# Fitting a minibinder to a MarR-type helix-turn-helix protein

A phenylalanine stands out at this site, sitting beside a proline on a surface otherwise rich in arginine. The target is an HTH marR-type domain-containing protein from Pseudomonadota, and its partner is a helical minibinder of 86 residues. All structures and binding outcomes here are computed, and none has been checked by experiment.

Target sequence: MRQAATVPDDVLKLSAWLPYRLFLVAAQVARPLEGFYGEAFGLSQAGWRILAVIAERDSANAAEIGRACALDPFAVSRGIGQLVELGFAVRRSGKLDRRTAAVSITRSGRNAFNRIAALGNAIEARLLSRLTEAEQATLGSALTRLEAESARIDAGGWRALLDDRGGS

Starting binder: MISENLKFRLWDFLKYSAEQGMGPEEVFKYLKYIAKDSKDEVKDYKELYKEFKKIFKEDYEYFKSVISEESKKKLEELKKEVLKDE

Structure prediction before any mutation:
């Protein structure tokens, strides 16, 4: 059974296109979180993403953080600097050499992360409250499969898809 | 006068931009943005650039040693521009 009504003529309707619907849901739940961490802690979106990464890891250098956050070099260096200025992160320079320095979360940063994460969890719980447990399990399973296939699509590139006109 | 945090910001930026194969035009554009962001620590772009140049000269060989061959070409282009100015 094809969702979002059958598309009779190759017309892409954005409101029925699953990737856009997923983006829209994600964007709408991201906004209240952004409002909170911006107002409560002065964090930019980049700052929040960096804080979350270093909260998950014991330490990371700027390049590792940038790759994990999908941030360019300017955004990463700016965001780390802001976190240090806010007291949420420190650079371990005891070894004296920047080549071995890492960015680590502070106790203050951990507290900020925990408060933001608590709101994030509350938002997720409210979103999921519209689904039964069975629906949540099915959604989770489906997302796992879609994540795997989207990674293959990305790796294969757009040319393969246009040349194959009906396949993979 | 320039804080250790700003020095680390410059170092982090340079290392990661080198890994990304960022060319001179883009690097210098971002340095101007960093100077604008940091007006409470630096008087102007020239003061920031002086510190950037010091870091670049000190760690050029290290950056070159840890990046891809493709990125080395862009780093070499940057070296020519940075060392040509002074």
């Amino acid at each position: 059974m094809r969702q979002a009504a059958t598309v009779p003529d190759d017309v892409l309707k954005l409101s029925a296109w699953l990737p856009y619907r997923l983006f829209l849901v994600a964007a709408q739940v991201a906004r209240p979180l952004e409002g909170f961490y911006g107002e409560a802690f002065g964090l930019s979106q980049a700052g929040w993403r960096i804080l979350a990464v270093i909260a998950e890891r014991d330490s990371a250098n700027a390049a590792e953080i940038g790759r994990a956050c999908a941030l360019d070099p300017f955004a990463v260096s700016r965001g780390i600097g802001q976190l240090v200025e806010l007291g949420f992160a420190v650079r371990r320079s005891g070894k004296l050499d920047r080549r071995t320095a890492a960015v680590s979360i502070t106790r203050s940063g951990r507290n900020a992360f925990n408060r933001i994460a608590a709101l994030g969890n509350a938002i997720e719980a409210r979103l999921l409250s519209r689904l039964t447990e069975a629906e949540q399990a099915t959604l989770g399973s489906a997302l796992t499969r879609l994540e795997a296939e989207s990674a293959r699509i990305d790796a294969g590139g757009w040319r393969a898809l246009l040349d194959d006109r009906g396949g993979s | 006068m320039i804080s250790e945090n700003l020095k680390f910001r410059l170092w982090d930026f340079l290392k990661y931009s080198a890994e990304q194969g960022m060319g001179p035009e883009e690097v210098f554009k971002y340095l101007k943005y960093i100077a604008k962001d940091s007006k409470d620590e630096v008087k102007d772009y020239k003061e920031l650039y002086k510190e950037f140049k010091k870091i670049f000269k000190e760690d050029y060989e290290y950056f070159k040693s840890v990046i891809s061959e493709e990125s080395k070409k862009k780093l070499e282009e940057l070296k020519k521009e940075v060392l040509k100015d002074e």

That phenylalanine is target F74, and the binder surrounds it with F13 from helix 1 and Y30, Y33 and I34 from helix 2. Binder helix 1 makes most of the other contacts, while helix 3 reaches target R99. Each mutant is built on the working design, meaning the best so far, and compared with it.

## 1. F8D, D12E, S17A and D37E

Benchmarked against the starting design, this mutant ranks far lower for predicted binding. Originally, binder F8 lies against target R91, R98 and A101, and binder S17 touches target P73. Binder D12 and D37 form salt bridges with target R91 and R78, respectively.

The mutant has no reliable placement, so its new contacts are unknown. Losing the aromatic ring is a plausible cost, but the four changes cannot be separated.

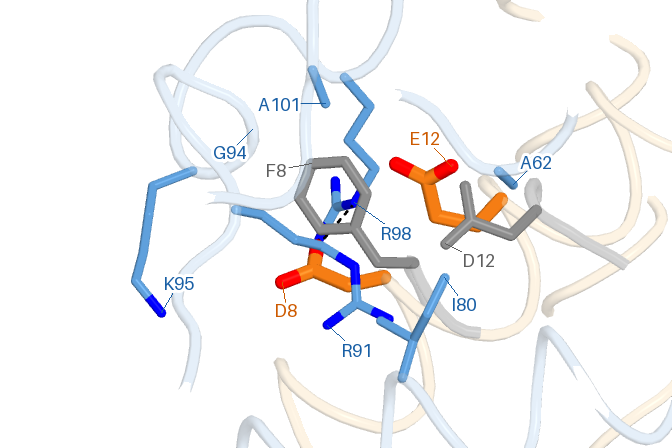
F8D and D12E near target A62, R91, R98 and A101, with old side chains in gray, new ones in orange and target residues in blue. These views use one predicted model apiece and draw its polar contacts as dashes; the text counts only contacts that most of the models share.

## 2. F8E

Carrying F8E alone, the binder is predicted to bind less well than the working design. An acid might look attractive beside target R91 and R98, yet no dependable pose emerges. Arginine also offers a flat face and a hydrocarbon stem, and a ring probably covers these, and target A101, better than glutamate can. F8 stays.

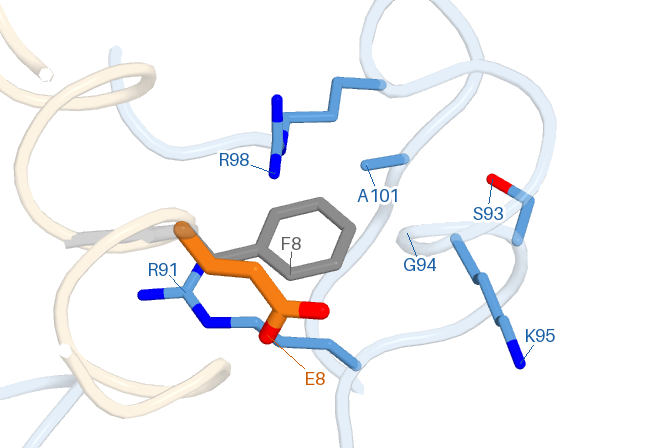
F8E beside target R91, R98 and A101.

## 3. N5D, Y16R, Y30K and I34V

With these changes, the modelled complex appears far less stable than with the working design. Binder N5 normally hydrogen bonds to target R91 and the G81 backbone, while binder Y30 and I34 flank target F74. Binder Y16 nestles among target A63, G66, D72, P73 and V76.

Arginine may fit that largely nonpolar patch poorly, though an uncertain pose and simultaneous changes leave the cause open. None is kept.

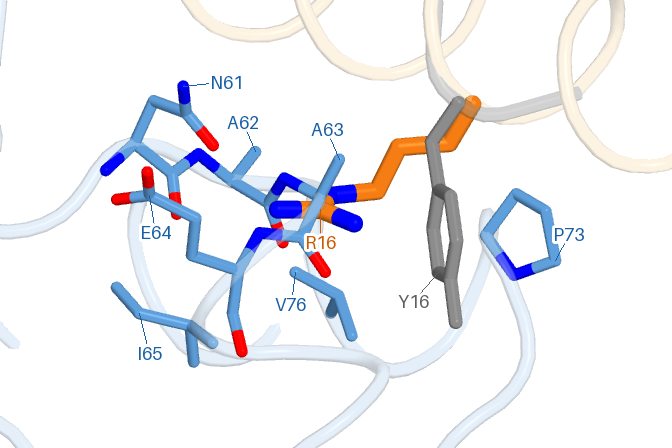
Y16R laid onto the earlier design's pose, near target A62, A63, P73 and V76.

## 4. D37L

When introduced into this binder, D37L severely impairs predicted binding. The aspartate on helix 2 rests against target R78 and pairs with its charge. Leucine cannot form that salt bridge, which likely explains why the mutant finds no convincing position. The starting sequence remains the working design.

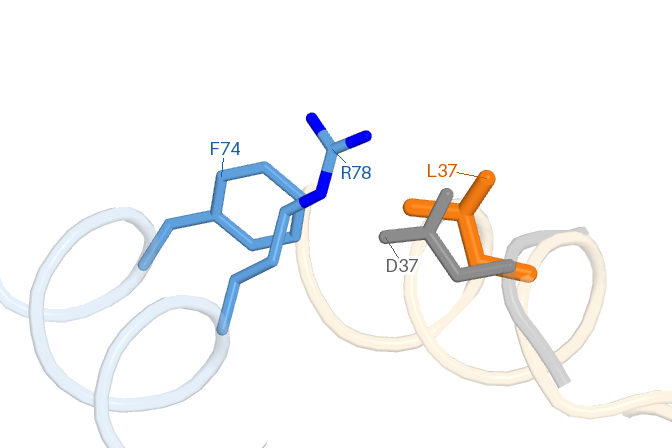
D37L beside target F74 and R78.

## 5. Y33K

The binder bearing Y33K is predicted to stick to the target better than the working design. This helix 2 position touches target F74 both before and after, so the contact does not require a ring; lysine's hydrocarbon stem presumably suffices. The contacts alone do not explain the gain. Y33K joins the working design.

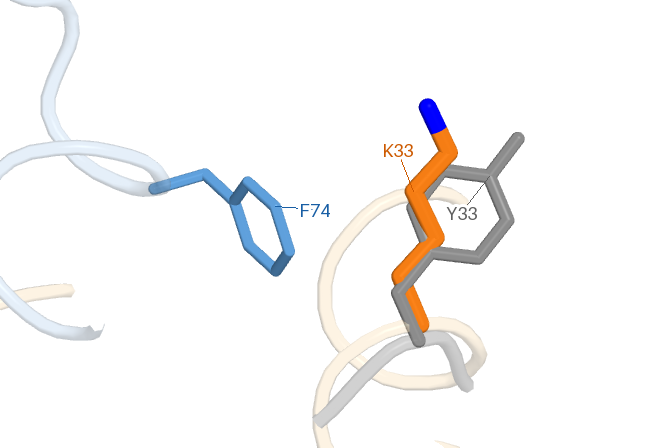
Y33K next to target F74.

## 6. D37Q

Against the new working design, D37Q ranks far lower for predicted binding. Glutamine can hydrogen bond, but lacks the charge that pairs binder D37 with target R78. No trustworthy pose results, suggesting that polarity is not enough here. D37 stays.

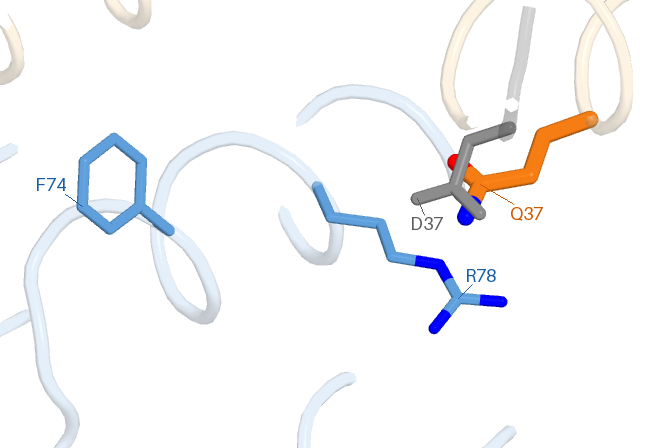
D37Q with target F74 and R78.

## 7. D37S

Carrying D37S, the binder is greatly impaired in computed binding relative to the working design, and its placement is unresolved. Short, neutral serine also gives up the salt bridge to target R78. Neutral replacements of quite different shapes have now fared alike, which points to the missing charge. The change is dropped.

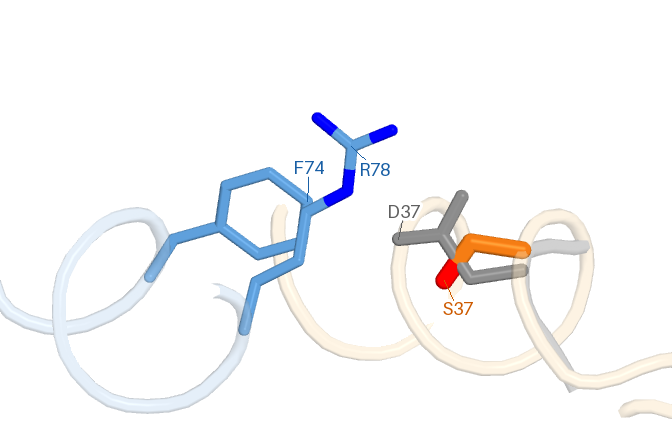
D37S laid onto the earlier design's pose, beside target F74 and R78.

## 8. D37E

With D37E, the modelled complex appears more stable than with the working design. Glutamate preserves the salt bridge to target R78 and also packs against that residue, which aspartate in the working design does not. Its extra methylene probably gives a more comfortable reach. D37E is carried forward alongside Y33K.

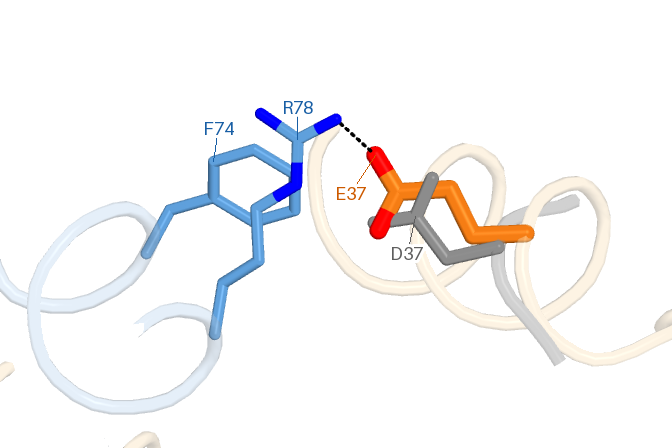
D37E alongside target F74 and R78.

## 9. W11K

Introducing W11K sharply weakens predicted binding. The tryptophan on helix 1 lies against target R98 and R99, whereas lysine makes no lasting contact. Binder F8 also loses touch with target R98. Trading a broad ring for a positive charge likely both removes packing and repels these arginines, and W11 is retained.

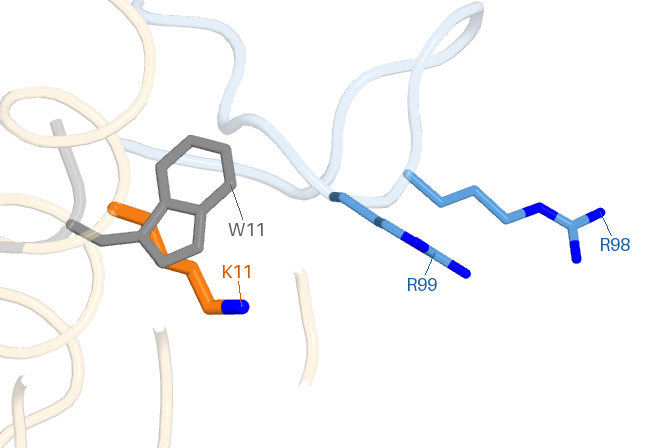
W11K near target R98 and R99.

## 10. F8D, D12E, M22D and Y30N

This mutant is expected to hold the target far less well than the working design. It replaces binder F8, M22 and Y30, which cover target R91, P73 and F74, respectively, with smaller polar residues. It also lengthens the acid paired with target R91.

No reliable pose is available to apportion the loss, although removing the ring at binder position 8 is already unfavorable in mutant 2. All four changes are discarded.

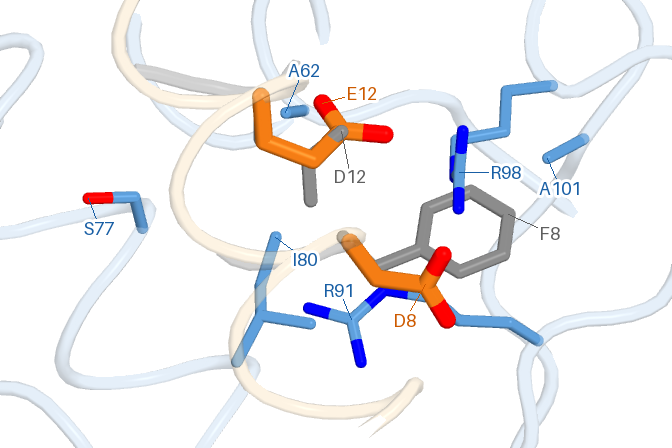
D12E and F8D laid onto the earlier design's pose, near target A62, R91, R98 and A101.

## 11. R9S

Compared with the working design, R9S ranks lower for predicted binding. Binder R9, on helix 1, leans on target S77 and R78 despite the nearby like charge. Serine removes that repulsion and hydrogen bonds to target R91 and, through its own backbone, to target S77. The lost packing apparently outweighs these benefits, so R9 stays.

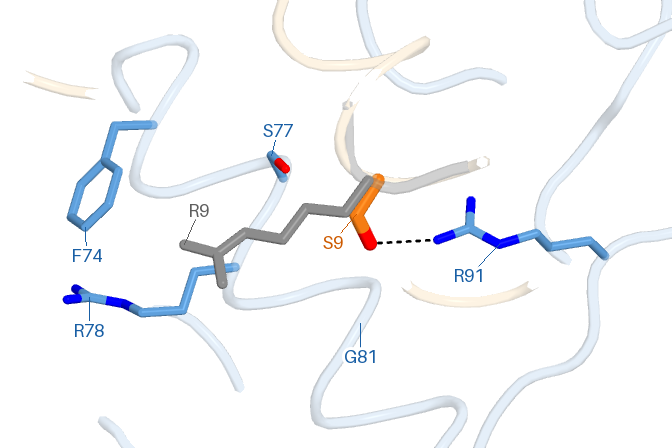
R9S among target S77, R78 and R91.

## 12. K7T, E37Q, D59N and Y62T

Carrying these changes, the binder falls far below the working design in predicted binding and has no settled pose. Binder K7 only grazes target R98 beforehand, while on helix 3, D59 forms a salt bridge with target R99 and Y62 rests against it.

Glutamine at binder position 37 is very costly by itself in mutant 6, so this says little about the other changes. None is adopted.

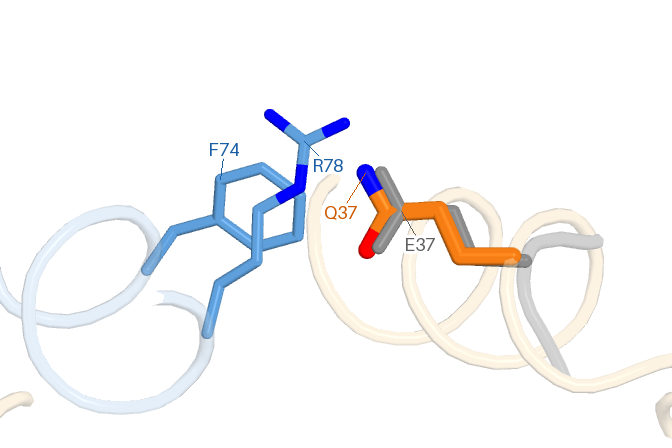
E37Q laid onto the earlier design's pose, with target F74 and R78.

## 13. F8W

With F8W, the modelled complex appears about as stable as with the working design. Tryptophan keeps the contacts with target R91, R98 and A101 and adds target S93. There seems to be room for a larger ring, but no clear benefit from it alone. The working design keeps F8.

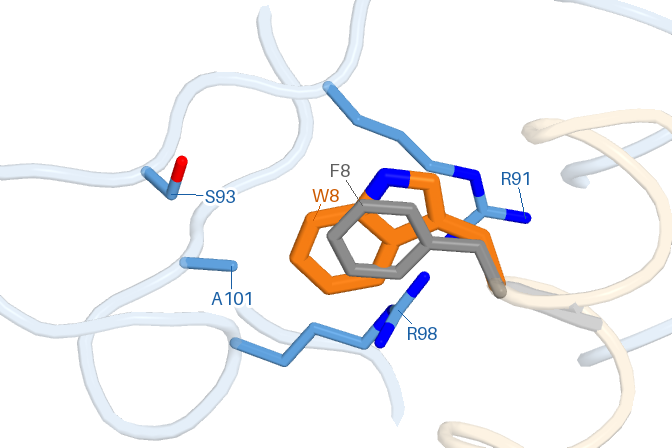
F8W among target R91, S93, R98 and A101.

## 14. M22Q

Placed in this binder, M22Q impairs predicted binding. The residue sits in the loop after helix 1 and touches target P73 as either methionine or glutamine. Proline's nonpolar ring probably favors the thioether over a polar amide of similar length. M22 is retained.

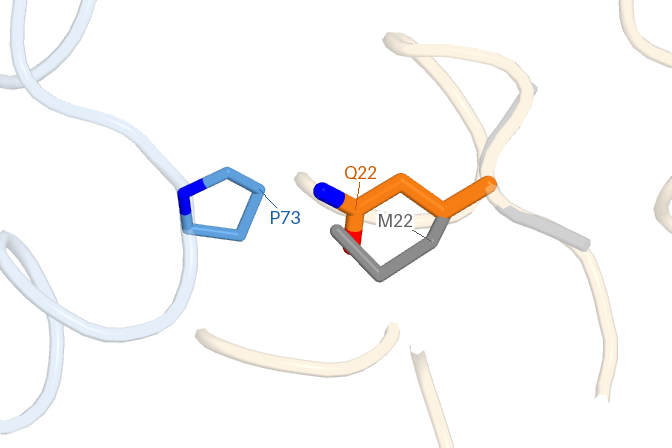
M22Q next to target P73.

## 15. N5E, W11A, D12W and Y16V

The binder bearing this set is predicted to stick far worse than the working design and cannot be placed with any certainty. The changes strip helix 1 of the rings facing target R98 and P73, remove its salt bridge to target R91, and put an acid near target G81 and V84. Any of these could contribute, and none is kept.

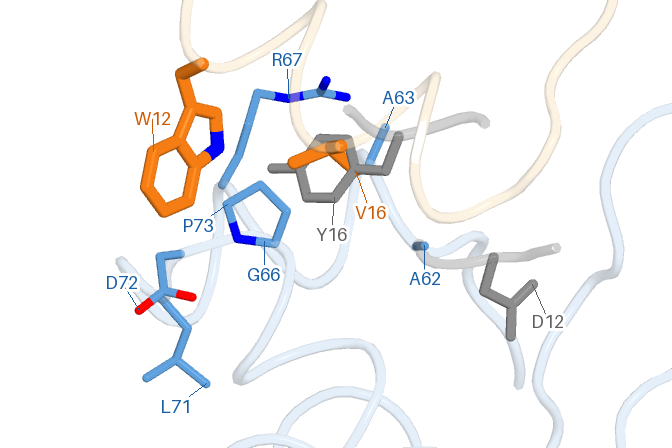
Y16V and D12W near target A62, A63, G66, D72 and P73.

## 16. F8W, W11F, K15E and Y30N

Benchmarked against the working design, this mutant ranks higher for predicted binding. Binder W8 still touches target R91 and A101, but now lies along target loop residues K95, L96, D97 and T100 and hydrogen bonds to the target G94 backbone. Binder F11 meets target L96, R98 and A101, where W11 covered target R98 and R99.

Binder E15 hydrogen bonds to target N61, whereas K15 had no consistent partner, and binder N30 maintains contact with target F74. Elsewhere, binder E4 gains a hydrogen bond to the target L96 backbone, and binder D12 picks up target S77. Binder N5 trades target G81 and V84 for target E85, and binder Q20 leaves target P73.

A closer fit to the target loop may explain the gain. Since F8W alone is neutral and the others are not isolated, the credit belongs to the set. All four enter the working design.

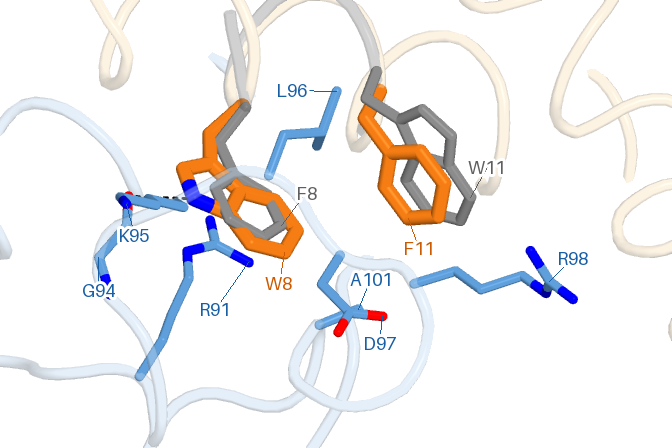
F8W and W11F with target R91, G94, K95, L96, D97, R98 and A101.

## 17. Y16F

Carrying Y16F, the binder is essentially unchanged in predicted binding. Phenylalanine preserves the packing against target A62, A63, G66, D72, P73 and V76, but loses the hydrogen bonds to the backbone of target G66, R67 and L71. The ring therefore seems to matter more than the hydroxyl. The working design keeps Y16.

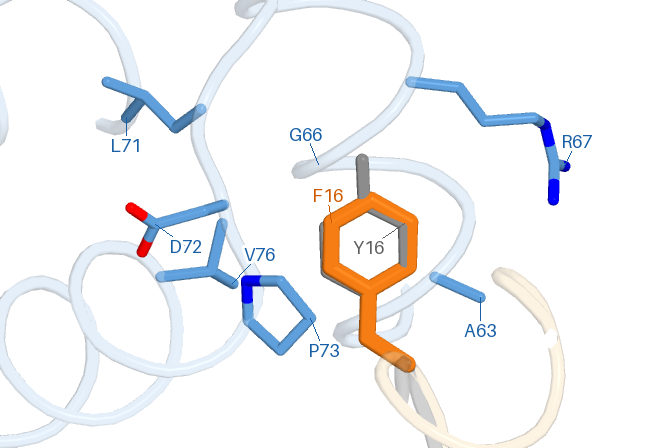
Y16F among target A63, G66, R67, L71, P73 and V76.

## 18. R9W

With R9W, the modelled complex looks about as stable as with the working design. Tryptophan retains packing on target S77 and R78, reaches target F74 and hydrogen bonds to target S77. Together with R9S, this suggests that bulk matters more than charge here. R9 stays.

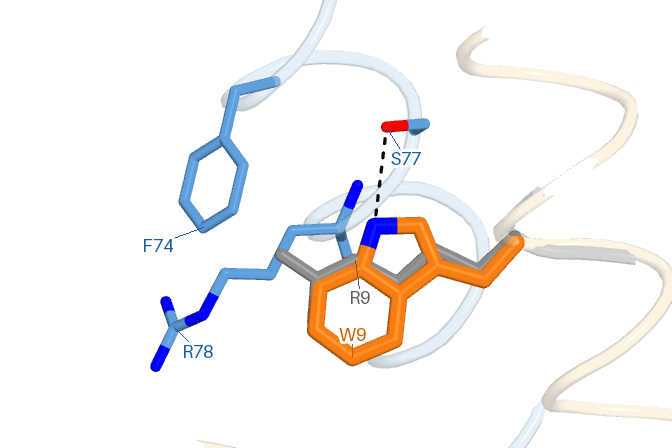
R9W beside target F74, S77 and R78.

## The resulting design and what this target favors

The best design is mutant 16, which carries F8W, W11F, K15E, Y30N, Y33K and D37E. It ranks far above the start for predicted binding, and its interface is modelled with confidence.

Final binder: MISENLKWRLFDFLEYSAEQGMGPEEVFKNLKKIAKESKDEVKDYKELYKEFKKIFKEDYEYFKSVISEESKKKLEELKKEVLKDE

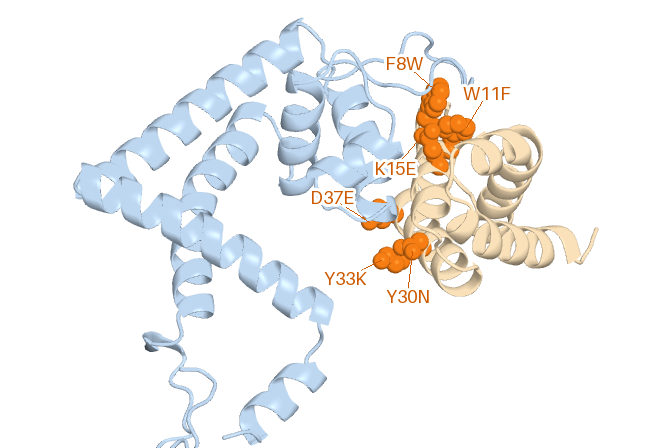
The whole final complex, with the target in pale blue, the binder in pale orange and side chains that differ from the start as orange spheres.

The predictions most clearly favor an acid at binder position 37, facing target R78, with glutamate ahead of aspartate. Binder D12, E19 and D59 also pair with target R91, R67 and R98, respectively, in the final model, though none is tested alone.

Along binder helix 1, they favor aromatic rings at positions 8 and 11 against the target loop, another at 16 beside target P73 and V76, and a large side chain at 9. Methionine is preferred to glutamine at binder position 22. Around target F74, lysine is preferred to tyrosine at binder position 33, and asparagine at 30 is accommodated as part of a set that also places glutamate at 15, opposite target N61.

The predictions argue against neutralizing binder position 37, shrinking 9 to serine, or replacing the rings at 8 and 11 with charged side chains. This target's arginines appear to need surfaces to pack against as well as acids to pair with.